# Side-chain requirements for a nanobody against YgiN

This site on the quinol monooxygenase YgiN from *Nannocystis* poses a mixed chemical problem. A binder has to cover a nonpolar surface formed by helices and a loop, while finding partners for exposed backbone groups and accommodating the charged side chains nearby.

Target sequence: MEDRSVHVVTTLSTRPQAPEAFAGAMRELVQAGRGLPGNRRFEAYQGTSDPREFVVIEVWDSDEAADAHLSADHTEQTFAAIGPLLAVPSAIVRHVRVA

Starting nanobody: EVQLVESGGRLVRTGGSLRLSCAASGFLSEKYRIGWFRQAPGKEREVVAAITLESQSTWHADFVKGRFTISRDNAKNTVYLQMNSLKPEDTAVYYCAAFPAYDDDLENFIIFYWGQGTQVTVSS

The two are predicted to dock like this:
């Protein structure tokens, strides 16, 4: 059965002095997100060449599960805290798996 | 599920006017902003205007102030961009986006939902 789960890739760039605080916020977000219904994968990665660069990878059973995650109180609190840490705006982009 | 659908993009002459619509379906928290972004060929996508749903506070980029106005129809779940005094430089694909409001300024944000875009072309 081909799985039509929602795959999310988010790239983020932090201000120079913010990577540690950002990574801390990501650890909390990942832990909370893995506890939500419909989460299949939730991981955050930091760049080895530039520690200010981050990638977050998520897999959800459905768009509804991904939507519920985005509207959760803990998620809103996390994004309010990390917004000031960003060097540039970012976007959460949903994909379907092709390979 | 949340979806944003833009409409209203078309060809207009320099000095003309156009209104874009962004229809939101599904549940969006009133703490979200809905914003208009544009992307011209070979350029990065840039924010044009935004409105915070709860307060209806608006923000407009300096390059459109006095020409473009963002607004919301409370009877419909629709956000508009009224574009006046159009210039060839306004030619772009215009996107509607939804994202949470963290502060009063539009410095840094993370977009949660994008629409598919509507083409605006301004001829000389």

All structures and outcomes described here are computed predictions, plausible but untested by experiment. Numbering is sequential along each chain and follows no antibody scheme.

The starting nanobody engages mainly through CDR3, its third complementarity-determining loop. Each variant is made from and compared with the incumbent, the best design so far.

## 1. Tyr113Asn

In CDR3, Tyr113 hydrogen-bonds to target Asp67 and Arg94 and rests against Asp67 and Leu70. Compared with the incumbent, the Tyr113Asn variant is predicted to bind more weakly and is set aside. Asparagine only grazes target Ile92 and Val93, and the nanobody shifts position. The small amide probably cannot reach the tyrosine's polar partners or replace its ring.

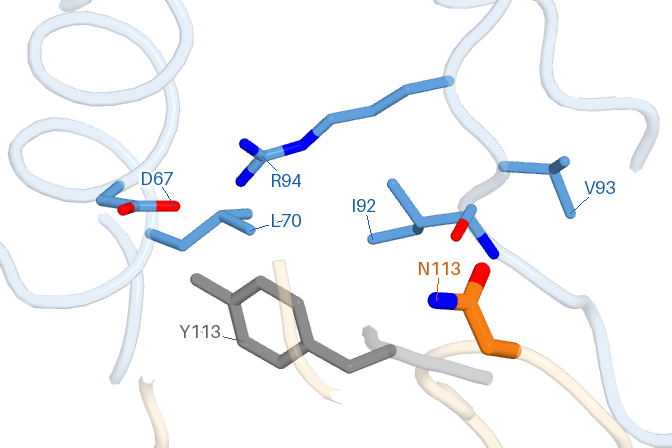
Tyr113Asn with target Asp67, Leu70 and Arg94, showing the old side chain in gray, the new one in orange and target residues in blue. Dashes in these pictures mark polar contacts in a single prediction; the description keeps to bonds found in a majority of the models.

## 2. Phe112Trp

The neighboring binder residue, Phe112, lies against target Leu70, Phe79 and Ile92. In the Phe112Trp variant, predicted binding is far weaker than in the incumbent, so phenylalanine stays. No reliable arrangement of the complex emerges, leaving the new contacts unknown. The indole may be too bulky for this nonpolar patch.

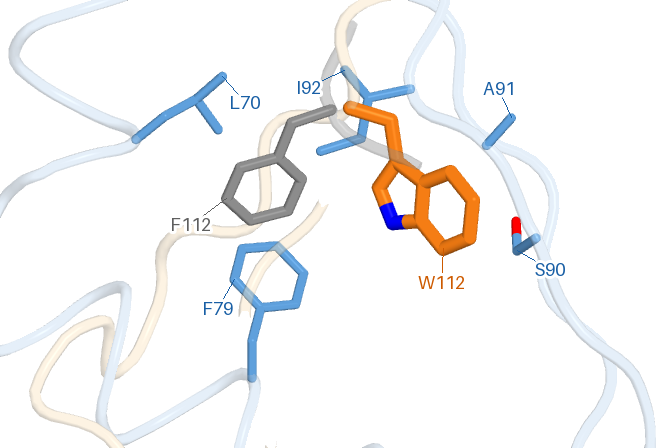
Phe112Trp laid onto the earlier design's pose, with target Leu70, Phe79 and Ile92.

## 3. Tyr113Phe

This substitution keeps the ring of binder Tyr113 but removes the hydroxyl available to target Asp67 and Arg94. Predicted binding with Tyr113Phe worsens sharply, and tyrosine is retained. The variant cannot be placed with confidence, but the loss of a single hydroxyl suggests that its hydrogen bonds help anchor the loop.

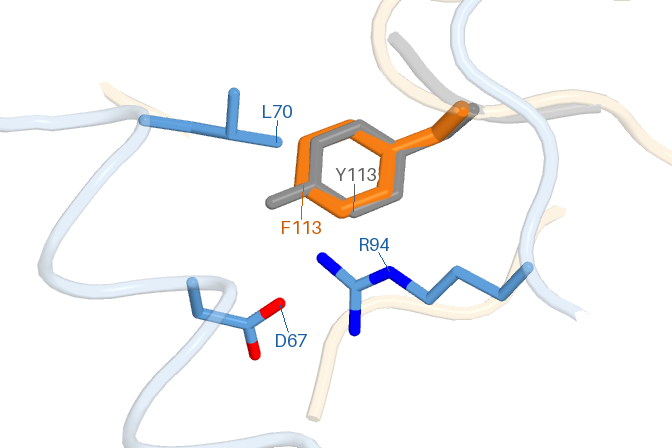
Tyr113Phe with target Asp67, Leu70 and Arg94.

## 4. Ile110Arg

Ile110 of CDR3 sits among target Phe79, Ile82, Leu86, Ser90 and Ile92. Against the incumbent, the Ile110Arg variant is expected to bind far more weakly and is dropped. Its position on the target is uncertain. A likely cause is the cost of burying a long, charged side chain in largely hydrocarbon surroundings.

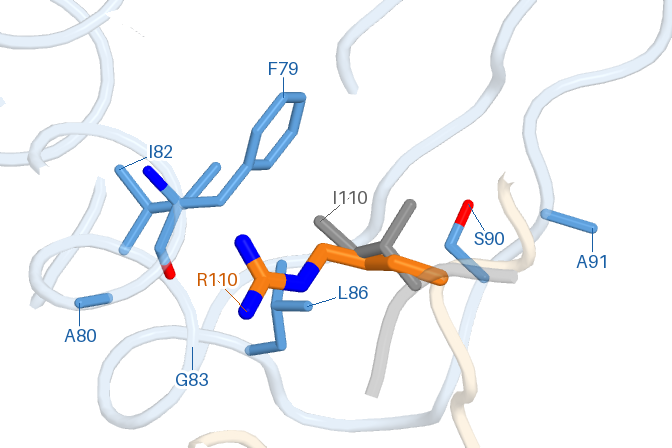
Ile110Arg laid onto the earlier design's pose, with target Phe79, Ile82 and Leu86.

## 5. Asn108Ser

Asn108 of CDR3 touches target Gly83. In the Asn108Ser variant, modelled binding is about as strong as in the incumbent, which stands. Serine hydrogen-bonds to the Gly83 backbone, apparently trading one modest interaction for another of similar value.

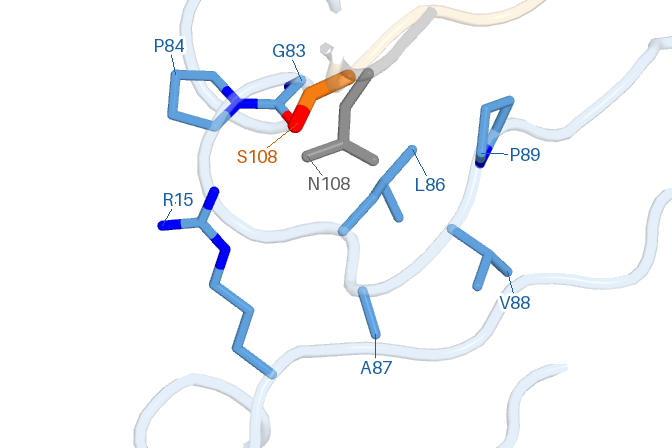
Asn108Ser with target Gly83, Leu86 and Val88.

## 6. Tyr102Phe

Tyr102 of CDR3 leans on target Phe79 and Ala80, forming no hydrogen bond to the target. Predicted binding with Tyr102Phe improves greatly, and the variant becomes the incumbent.

The ring now meets target Phe79 and Gly83. Binder Asn108 gains a hydrogen bond to the Gly83 backbone, while binder Ile110 loses contact with target Ile82. The gain plausibly comes from removing a hydroxyl that had to shed water without finding a partner.

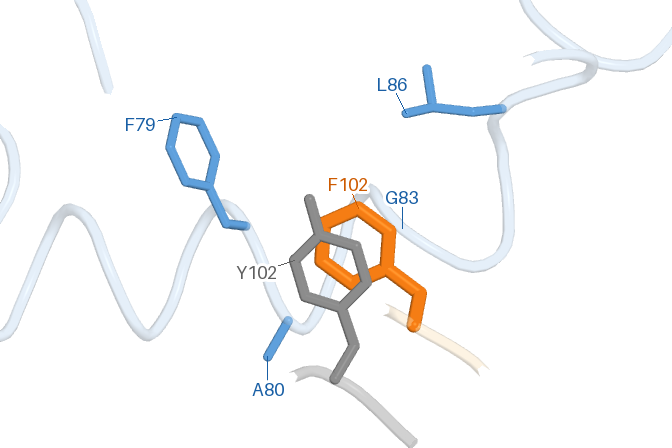
Tyr102Phe with target Phe79, Ala80 and Gly83.

## 7. Phe109Met

Phe109 of CDR3 covers target Pro89, and its backbone hydrogen-bonds to that of target Ser90. Relative to the incumbent, the Phe109Met variant is predicted to bind more weakly and is not kept. Both interactions survive amid small changes elsewhere, so the contacts alone do not explain the loss. A flat aromatic ring may fit against proline better than a flexible thioether does.

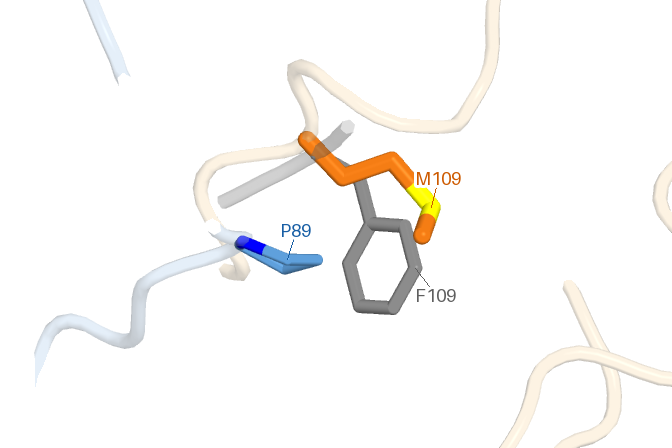
Phe109Met with target Pro89.

## 8. Ile111Leu

Ile111 of CDR3 pairs its backbone with those of target Ser90 and Ile92 and touches Ala91 between them. In the Ile111Leu variant, computed binding is weaker than in the incumbent, so isoleucine stays.

Leucine makes the same contacts, but binder Val2 and Asn108 lose their hydrogen bonds to target Asp67 and Gly83, respectively. Isoleucine branches closer to the backbone, which may better support an extended conformation here.

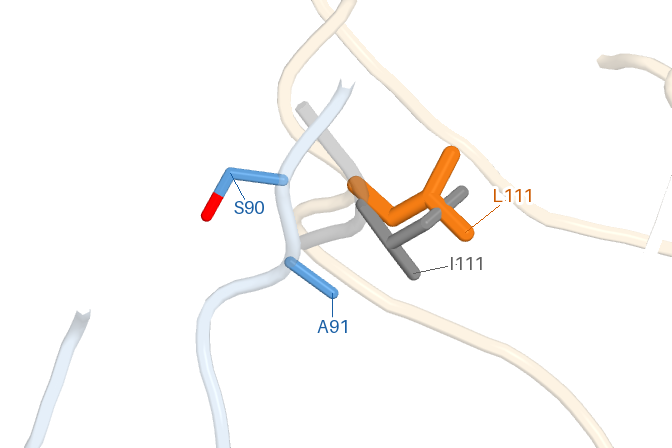
Ile111Leu with target Ser90 and Ala91.

## 9. Phe102Pro

The incumbent's Phe102 contacts target Phe79 and Gly83. Modelled binding with Phe102Pro worsens greatly, and phenylalanine remains. Proline makes no lasting contact with the target, and binder Asn108 loses its hydrogen bond to Gly83. Removing the ring probably uncovers nonpolar surface, and proline may also distort the loop.

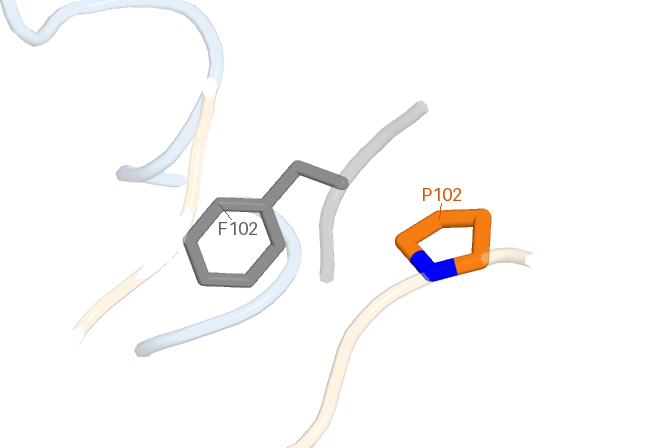
Phe102Pro with the old binder laid onto the new pose and no target residue close enough to be drawn.

## 10. Pro100Arg

Pro100, early in CDR3, has no persistent contact with the target. The Pro100Arg variant is predicted to bind more tightly than the incumbent and replaces it.

Arginine hydrogen-bonds to the backbone of target Glu76 and touches Ala80. In the binder's CDR1 region, Phe27 now meets target Ser71, while Ser29 and Lys31 engage target Glu76. The long side chain seems to extend the interface, although release of proline's backbone constraint may contribute.

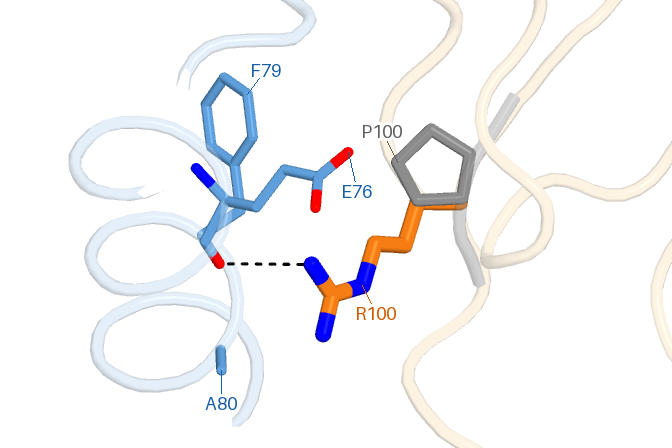
Pro100Arg with target Glu76, Phe79 and Ala80.

## 11. Glu107Trp

Glu107 of CDR3 only brushes target Pro89. In the Glu107Trp variant, predicted binding is about as strong as in the incumbent, and glutamate is kept. Tryptophan's contact with Pro89 is equally marginal, suggesting that this position is too peripheral for added nonpolar bulk to matter.

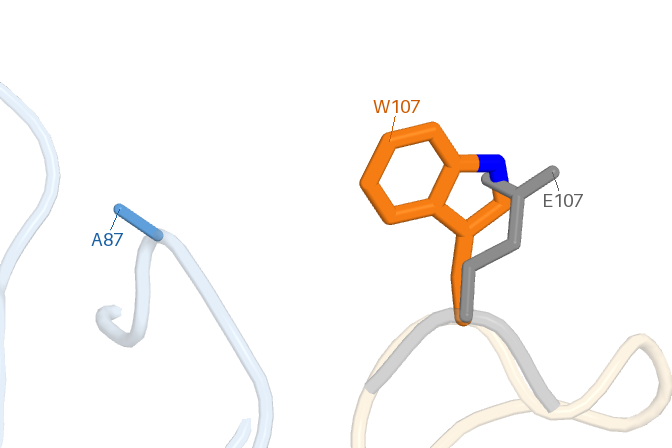
Glu107Trp with target Ala87.

## 12. Phe112Leu

Binder Phe112 now rests against target Phe79 and Ile92. Predicted binding with Phe112Leu improves, and the substitution is carried forward.

Leucine contacts target Leu70 and Phe79. Binder Arg100 exchanges its hydrogen bond to the target Glu76 backbone for a salt bridge with that residue, and also reaches Phe79. Binder Tyr32 gains a hydrogen bond to the Leu70 backbone, though binder Ser29 and Asn108 lose theirs to the target. The smaller side chain may let the surrounding loops settle more favorably.

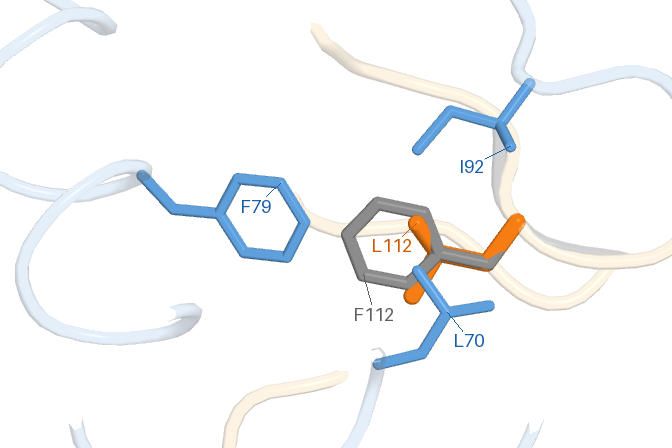
Phe112Leu with target Leu70, Phe79 and Ile92.

## 13. Arg100Lys

Binder Arg100 forms a salt bridge with target Glu76 and lies along Phe79. The Arg100Lys variant and the incumbent are expected to bind about equally, so arginine stays. Lysine preserves both interactions, which suggests that a long, positively charged side chain is enough here.

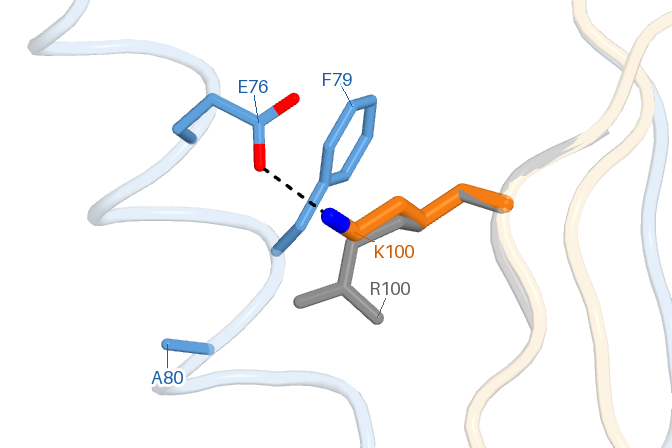
Arg100Lys with target Glu76, Phe79 and Ala80.

## 14. Arg33Ser

Arg33 of CDR1 makes no sustained contact with the target. In the Arg33Ser variant, computed binding roughly matches that of the incumbent, which is retained. Serine is likewise unengaged, so this side chain probably contributes little to the interface.

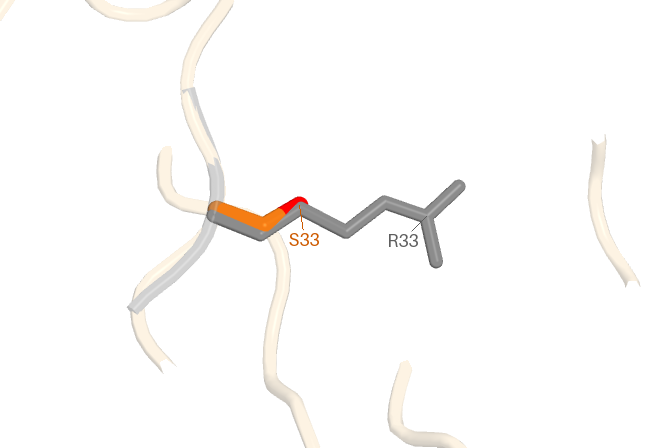
Arg33Ser, with no target residue close enough to be drawn.

## 15. Phe109Thr

Binder Phe109 still covers target Pro89 and pairs with the Ser90 backbone. Predicted binding with Phe109Thr worsens greatly, and the variant is dropped.

Threonine keeps the backbone hydrogen bond but loses Pro89, and binder Asn108 no longer rests against target Leu86 and Val88. Together with the milder loss for methionine, this suggests that covering the proline matters and that a broad ring does it best.

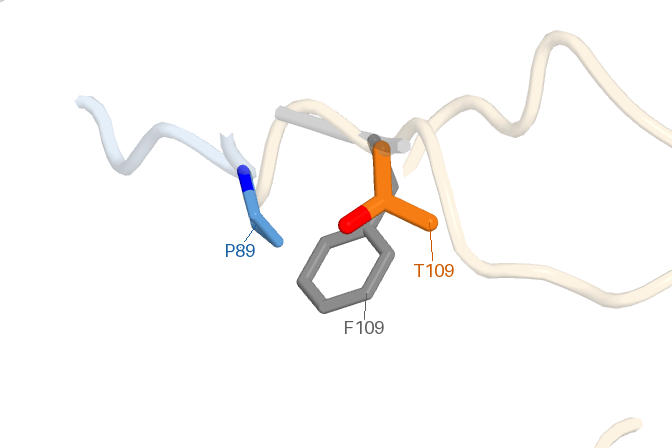
Phe109Thr with target Pro89.

## 16. Leu112Tyr

Binder Leu112 touches target Leu70 and Phe79. Compared with the incumbent, the Leu112Tyr variant is predicted to bind more weakly, so leucine stays.

Tyrosine keeps both contacts and adds target Ile92. However, binder Arg100 reverts from its salt bridge with target Glu76 to a backbone hydrogen bond and leaves Phe79, while binder Phe102 loses target Leu86. As with phenylalanine and tryptophan, extra bulk appears to compromise the fit.

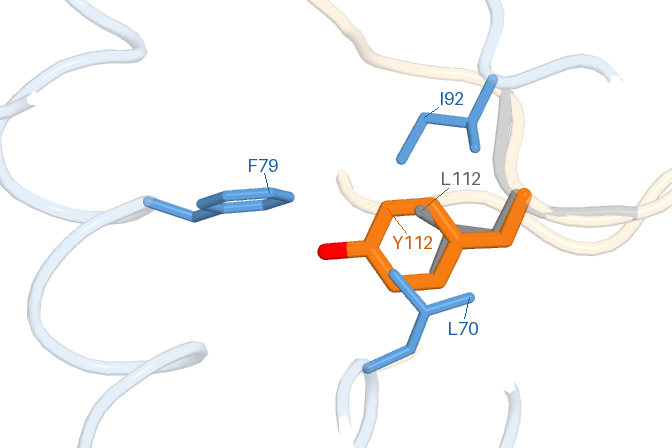
Leu112Tyr with target Leu70, Phe79 and Ile92.

## The resulting design and the target's preferences

The best design is Pro100Arg+Tyr102Phe+Phe112Leu. Its interface is modelled with confidence, and it is predicted to bind far more tightly than the starting nanobody.

Final sequence: EVQLVESGGRLVRTGGSLRLSCAASGFLSEKYRIGWFRQAPGKEREVVAAITLESQSTWHADFVKGRFTISRDNAKNTVYLQMNSLKPEDTAVYYCAAFRAFDDDLENFIILYWGQGTQVTVSS

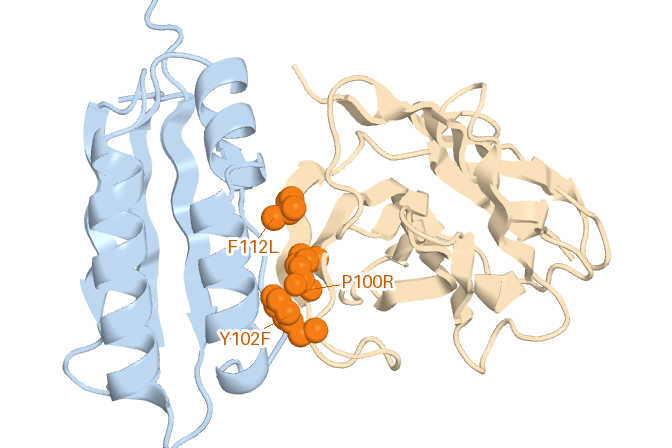
The final complex, with the target in pale blue, the binder in pale orange and side chains that differ from the start as orange spheres.

The predictions favor a CDR3 whose backbone pairs with target Ser90 and Ile92, with an aromatic ring at binder position 109 over target Pro89 and isoleucine at binder position 111. Around target Phe79, they favor nonpolar binder residues of suitable size: phenylalanine at 102, isoleucine at 110 and leucine at 112. Polar groups are favored where they have partners, namely binder Tyr113 facing target Asp67 and Arg94, and arginine or lysine at binder position 100 facing target Glu76. Binder positions 33, 107 and 108 each tolerate the one substitution tried.

In the binder, the predictions argue against arginine at 110, aromatic bulk at 112, a hydroxyl or proline at 102, leucine at 111, and loss of the ring at 109 or the hydroxyl at 113.